Redesigning a minibinder against a sensor of ECF-type sigma factor

The target is a sensor of ECF-type sigma factor from Flavobacteriaceae, possibly a single domain of it: MKKYILPILIFLFSLNVTAQKDRNKIHALKVSFITEQLDLTEQEAQKFWPVYNDHNKKMSNLKYQEMRALRKELKSNIETLTEEKALEFLKKINSIELKEHKYKQEYAAKLKTILSAKKIIKLRVAEEDFKRKMLERWKYHKNNHRQ

The starting binder has 94 residues: SEDAEERAAIRSFLQFLLKQVDEIEEQNGDDPESRRAVDSARALIRALLESVDTDPDVEELLDRLEEIFRRVLYLAIFNGLPAIVDELLKFVAD

Predicted starting complex, target first:
Amino acid sequence: MKKYILPILIFLFSLNVTAQKDRNKIHALKVSFITEQLDLTEQEAQKFWPVYNDHNKKMSNLKYQEMRALRKELKSNIETLTEEKALEFLKKINSIELKEHKYKQEYAAKLKTILSAKKIIKLRVAEEDFKRKMLERWKYHKNNHRQ
Amino acid sequence: SEDAEERAAIRSFLQFLLKQVDEIEEQNGDDPESRRAVDSARALIRALLESVDTDPDVEELLDRLEEIFRRVLYLAIFNGLPAIVDELLKFVAD
Repeated sequence: MKKYILPILIFLFSLNVTAQKDRNKIHALKVSFITEQLDLTEQEAQKFWPVYNDHNKKMSNLKYQEMRALRKELKSNIETLTEEKALEFLKKINSIELKEHKYKQEYAAKLKTILSAKKIIKLRVAEEDFKRKMLERWKYHKNNHRQ
Repeated sequence: SEDAEERAAIRSFLQFLLKQVDEIEEQNGDDPESRRAVDSARALIRALLESVDTDPDVEELLDRLEEIFRRVLYLAIFNGLPAIVDELLKFVAD
């Protein structure tokens, strides 16, 4: 039993390193693209990226942790749902939506202290364009790939 | 048109993702949690395929496509399928 512990730990560590590397690849492309599109100064970038990344982490948590947990709880209770319980679920949904609004307001306020209004608008356009840029990379890959 | 080409590219990418989900399922055996994740991903892909040509909101299509891609990528990573991870990221390479 103990002779397999080290190989298992090495395997688990290798999976973690691979996952981090792959996430960093996409993140690096996004960082490069947004930095270029906004013409971020070094000072702007140093303040912007922590704020941007923290905001996206908060929004991801609301979507994939809090709302997912609520949907799972609703599914477990749907067959015996009372009016009182339904009102409770509606309050929980509203609470998550209020958090989303609050996080968006806080993010907007922080961005105003770092970036000009013009650059904040360029950020919205750049985020939309990044998705299209990735789709264009797929188109190019597909047209030149032997799949 | 620009819009029609973009929708065709989304459709093509979704078909590619569906193929990768099928390969993940084939390599994972009968683990119930893995099967539920595969079935969920396939359902999302098929739902988006049904709406890709008719939904007027291309920005929403791109948002849903990004979410599906991320789900498929993390499914391949979590299940330790490096060949599928590499295939998913081939178009991203520098």

Every structure here is computed, and every outcome comes from comparing predicted interfaces rather than from measurement.

We begin with I77L, in the binder's third helix. The starting design has no reliable placement on the target, so Ile77 has no known partners. In the model, does I77L tighten or loosen the complex? Neither; it is about the same. Rearranging this hydrophobic side chain leaves the placement uncertain, and the starting design remains the running best.

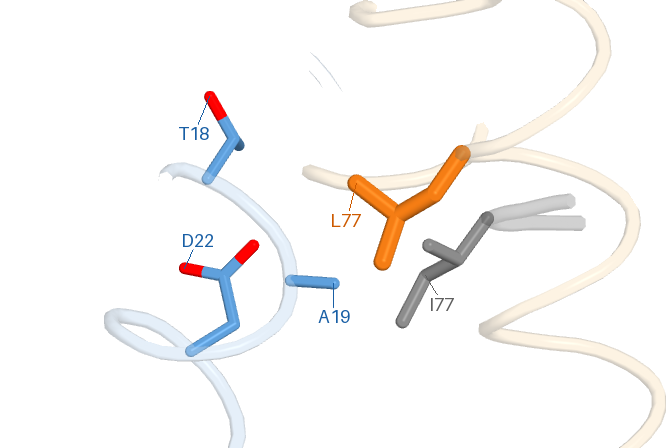
I77L is shown with target Thr18, Ala19 and Asp22, the old side chain in gray, the new in orange and the target's residues in blue. Each close-up shows one of several predicted models, with close polar atoms joined by dashes; the discussion ignores those that don't recur across predictions.

S12T adds a methyl group to Ser12 in the binder's first helix, again without known contacts. Compared with the running best, does predicted binding improve? No, it declines. Threonine suits helices rather poorly, but with no dependable structure that explanation is a guess.

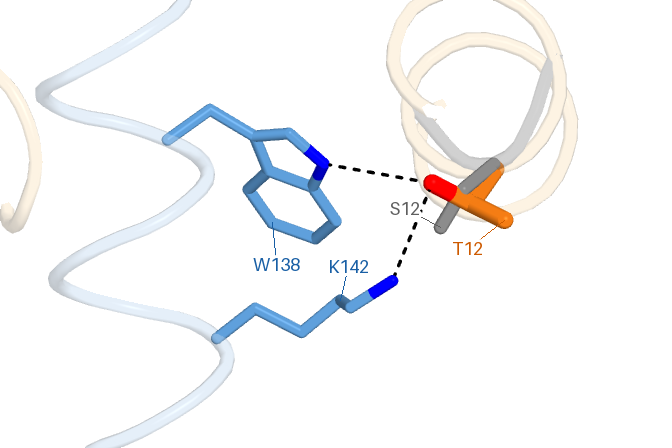
S12T is shown with target Trp138 and Lys142, the old binder overlaid on the new pose.

Return to the binder's Ile77, this time with a larger, aromatic replacement. Is I77Y predicted to strengthen or weaken binding? To weaken it. The binder still has no settled position, so contacts cannot tell us why.

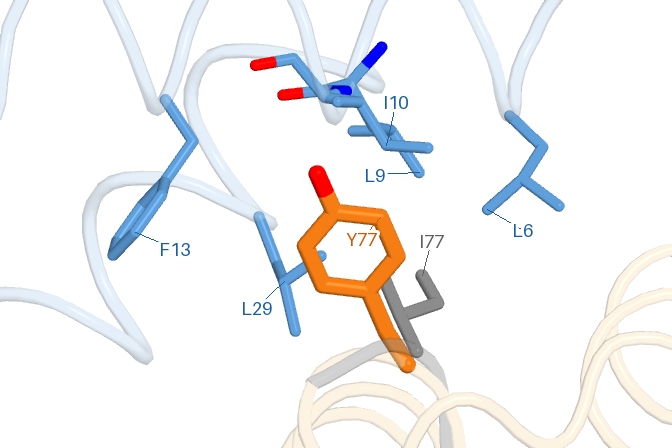
I77Y is shown with target Leu6, Leu9, Ile10, Phe13 and Leu29, the old binder overlaid on the new pose.

E66D shortens Glu66 in the binder's third helix, whose partners are also unknown, and keeps its charge. How does computed binding shift, if at all? Downward. Placement stays uncertain, though aspartate's weaker preference for helices could contribute.

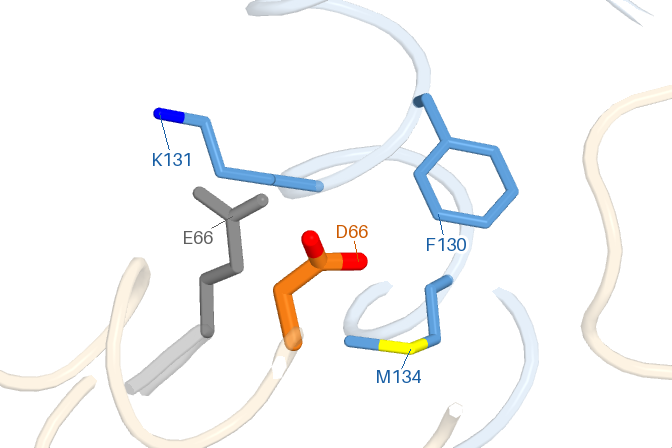
E66D is shown with target Phe130, Lys131 and Met134.

D94E makes the opposite exchange at the binder's last residue, in a loop with no established contacts. Is it predicted to be a favourable change? It is neutral. The extra reach brings no reliable docking, and Asp94 stays.

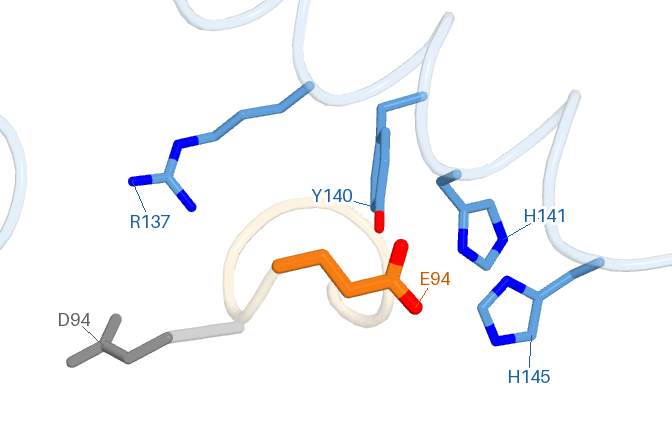
D94E is shown with target Arg137, Tyr140, His141 and His145, the old binder overlaid on the new pose.

A9G+L73K+E87T alters the binder's first, third and fourth helices, at positions with no assigned partners. Does the modelled complex tighten or loosen? It loosens, and placement remains unresolved. Glycine can destabilize a helix and the other replacements alter charge, but we cannot separate their effects.

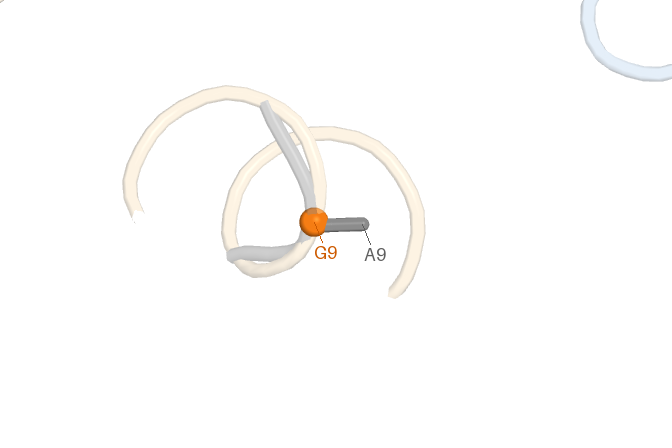
A9G is shown with the old binder overlaid on the new pose and no target residue near enough to draw.

E67Y exchanges an acid for an aromatic ring in the binder's third helix, where Glu67 has no known contacts. Does predicted binding improve on the running best? Yes, it improves. The binder now docks credibly, with its Tyr67 against target Tyr64. Two rings burying each other's surface plausibly provide a foothold. E67Y is carried forward.

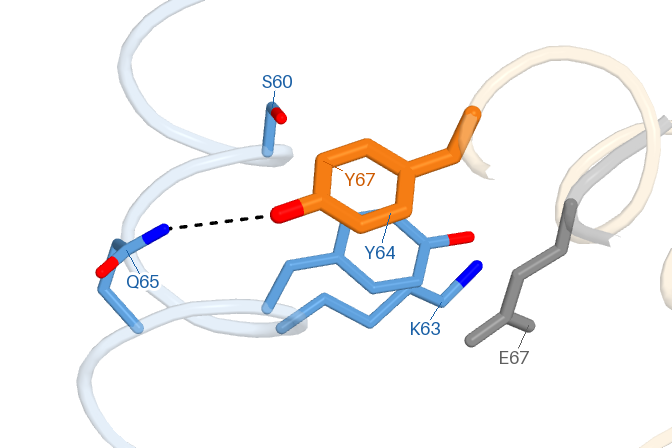
E67Y is shown with target Ser60, Lys63, Tyr64 and Gln65.

E87Q removes the charge from Glu87, which sits in the binder's fourth helix and only grazes target Gln147. Is it predicted to strengthen or weaken binding? To weaken it, and the docking becomes uncertain again. So faint a contact does not explain the loss.

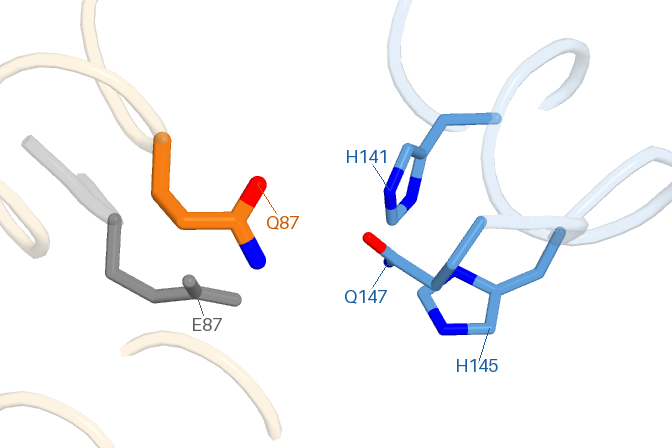
E87Q is shown with target His141, His145 and Gln147.

L73H puts a polar ring in the binder's third helix, where Leu73 just brushes target Asp22. How does computed binding shift? Sharply upward. His73 rests against target Ile26, and the wider interface rearranges. Binder Ser12 meets target Trp138, while binder Phe13 and Leu65 meet target Met134. Binder Glu6, Lys90 and Phe91 give up packing against target Arg132, His141 and Met134, respectively. Histidine may suit this partly polar spot because it can both cover a hydrophobic side chain and form hydrogen bonds. L73H joins the running best.

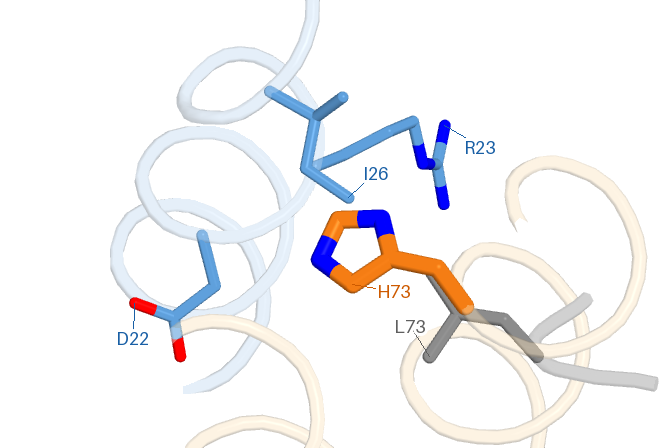
L73H is shown with target Asp22, Arg23 and Ile26.

F69L removes the ring from Phe69, which lies in the binder's third helix against target Ile26 and Met134. Is that favourable in the prediction? No, it is strongly unfavourable, and the binder loses its defined position. Leucine may fill this space less well in the present sequence, though that does not prove a ring is required.

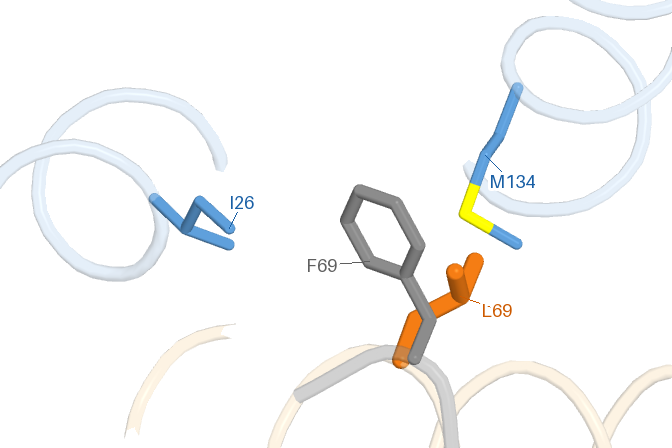
F69L is shown with target Ile26 and Met134, the variant overlaid on the earlier pose.

F91I changes Phe91 in the binder's fourth helix, which touches target Arg137, Trp138 and His141. Does the modelled complex tighten or loosen? It loosens greatly, leaving no trustworthy docking. All three partners have flat groups, which a phenyl ring probably matches better than a short, branched side chain.

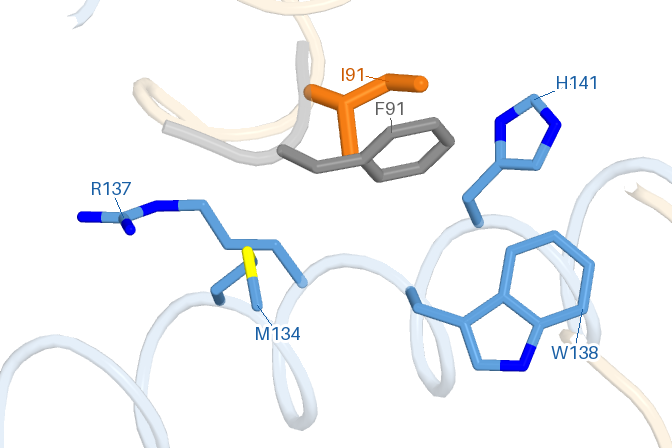
F91I is shown with target Met134, Arg137, Trp138 and His141, the variant overlaid on the earlier pose.

Now consider R70Q+I77V+A93G. In the binder's third helix, Arg70 touches target Ile26 near the like charge of target Lys30, and Ile77 contacts target Ala19, Asp22 and Arg23. In the binder's closing loop, Ala93 has a backbone hydrogen bond with target Arg137. Does predicted binding improve? No, it is on a par with the running best. Gln70 keeps the packing without the repulsion, Val77 only skims target Arg23, and Gly93 keeps the hydrogen bond. Gains and losses may cancel, or each may matter little. None is kept.

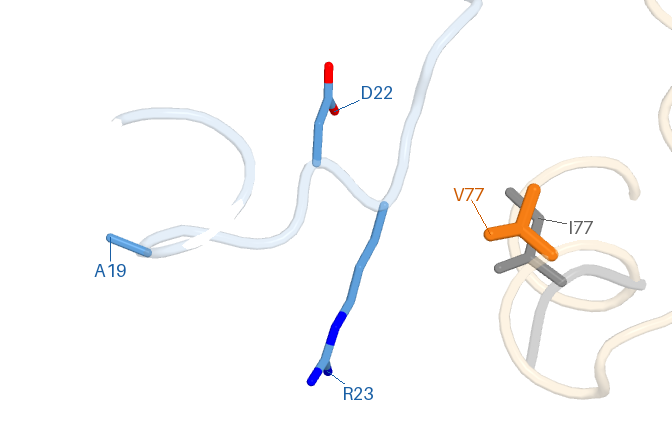
I77V is shown with target Ala19, Asp22 and Arg23.

F69V places a much smaller side chain where binder Phe69 meets target Ile26 and Met134. Is it predicted to strengthen or weaken binding? Neither; binding stays about the same. Val69 retains only target Met134. Binder Ala9 and Val92 gain backbone hydrogen bonds with target Trp138 and Arg137, respectively, and binder Asp63 reaches target Lys131, while binder Ile77, Phe91 and Val92 lose some packing. This adjustment may compensate, so size alone cannot explain the leucine result. The running best is unchanged.

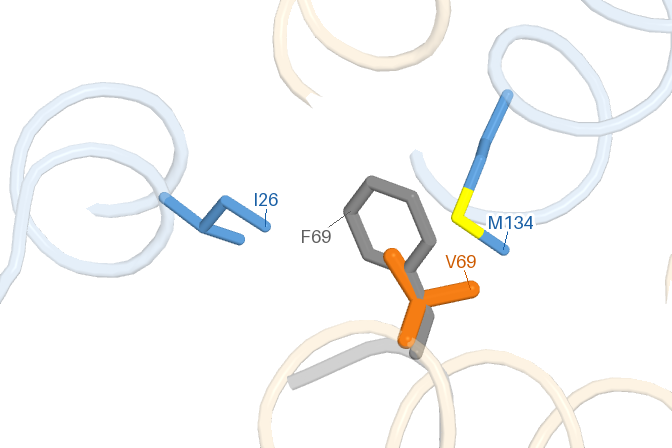
F69V is shown with target Ile26 and Met134.

F13Y adds a hydroxyl to Phe13 in the binder's first helix, nestled against target Met134, Leu135 and Trp138. How does computed binding shift? Steeply downward, with no reliable placement left. The likely cost is crowding a polar group into a hydrophobic patch.

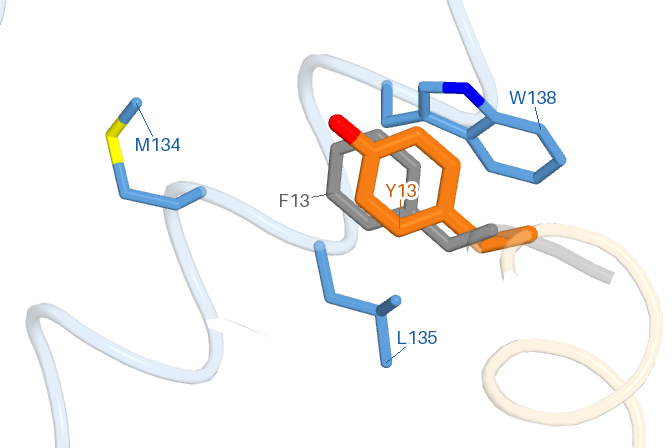
F13Y is shown with target Met134, Leu135 and Trp138, the variant overlaid on the earlier pose.

Next comes F16H+E60D+F69L. Phe16, in the binder's first helix, touches target Trp138. In its third helix, Glu60 forms a salt bridge with target Lys63, and Phe69 contacts target Ile26 and Met134. Is the combination predicted to be favourable? Yes, and all three replacements are carried forward. Each new residue keeps those partners. Binder Ala9 gains a backbone hydrogen bond with target Trp138, and binder Arg64 and Glu66 settle against target Lys63 and Met134, respectively, while binder Ile77 and Phe91 shed some contacts. Smaller side chains may together let the helices seat differently. No single replacement earns the credit, and since F69L alone is so damaging, its effect evidently depends on context.

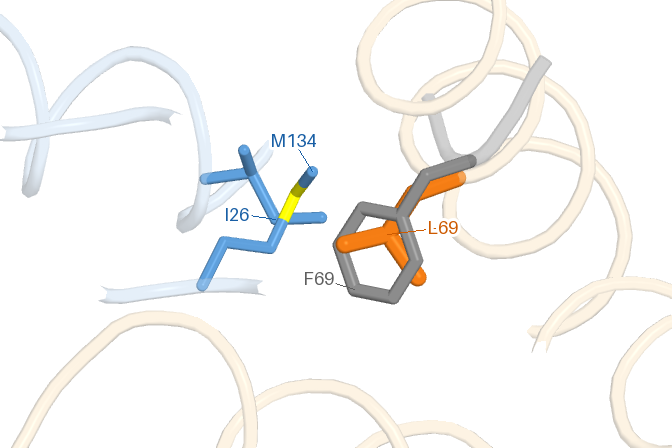
F69L is shown with target Ile26 and Met134.

Y74I replaces Tyr74 in the binder's third helix, which scarcely reaches target Asp22. Does the modelled complex tighten or loosen? Neither; it is essentially unchanged. Ile74 makes no consistent target contact, suggesting a peripheral position, and Tyr74 stays.

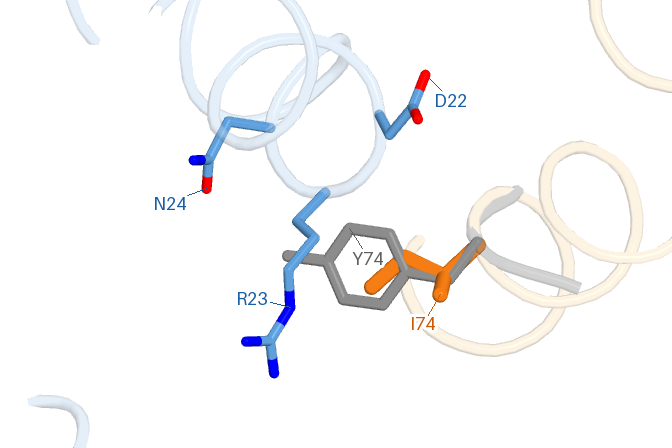
Y74I is shown with target Asp22, Arg23 and Asn24.

The best design overall carries F16H+E60D+E67Y+F69L+L73H, has a confidently modelled interface and is predicted to bind far better than the start: SEDAEERAAIRSFLQHLLKQVDEIEEQNGDDPESRRAVDSARALIRALLESVDTDPDVEDLLDRLEYILRRVHYLAIFNGLPAIVDELLKFVAD

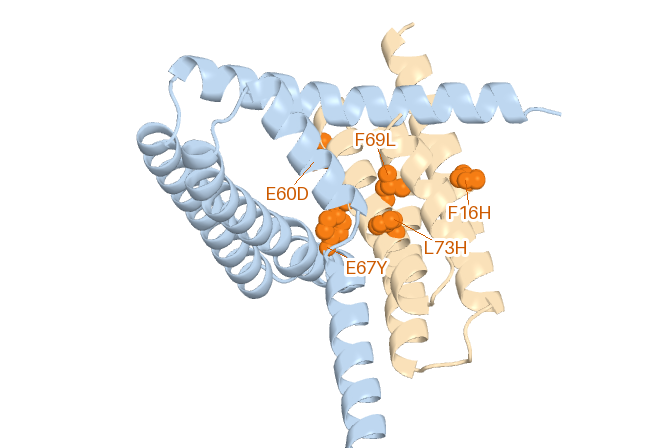
The final complex is shown with the target pale blue, the binder pale orange and the side chains that differ from the start as orange spheres.

So what does this target want? The predictions favour a binder that covers target Ile26, Met134, Leu135 and Trp138. On the binder, they favour phenylalanine at 13 and 91, both against target Trp138, and tyrosine at 67, against target Tyr64. They also favour histidine at 73, which in the final model touches target Asn24 and Ile26 and hydrogen bonds to the backbone of target Lys25. Binder position 69 takes a hydrophobic side chain whose best shape depends on the surrounding sequence, with leucine favoured here only alongside His16 and Asp60.

Around this patch, binder acids pair with target bases: Glu6 with Arg132, Glu59 with Lys131 and Arg132, Asp60 with Lys63, Asp63 with Lys131, Glu66 with Lys30, and Asp94 with Arg137. No trial isolates what these bridges contribute. The predictions argue against tyrosine at binder position 13, isoleucine at 91, leucine at 69 on its own and, for reasons the contacts leave open, glutamine at 87.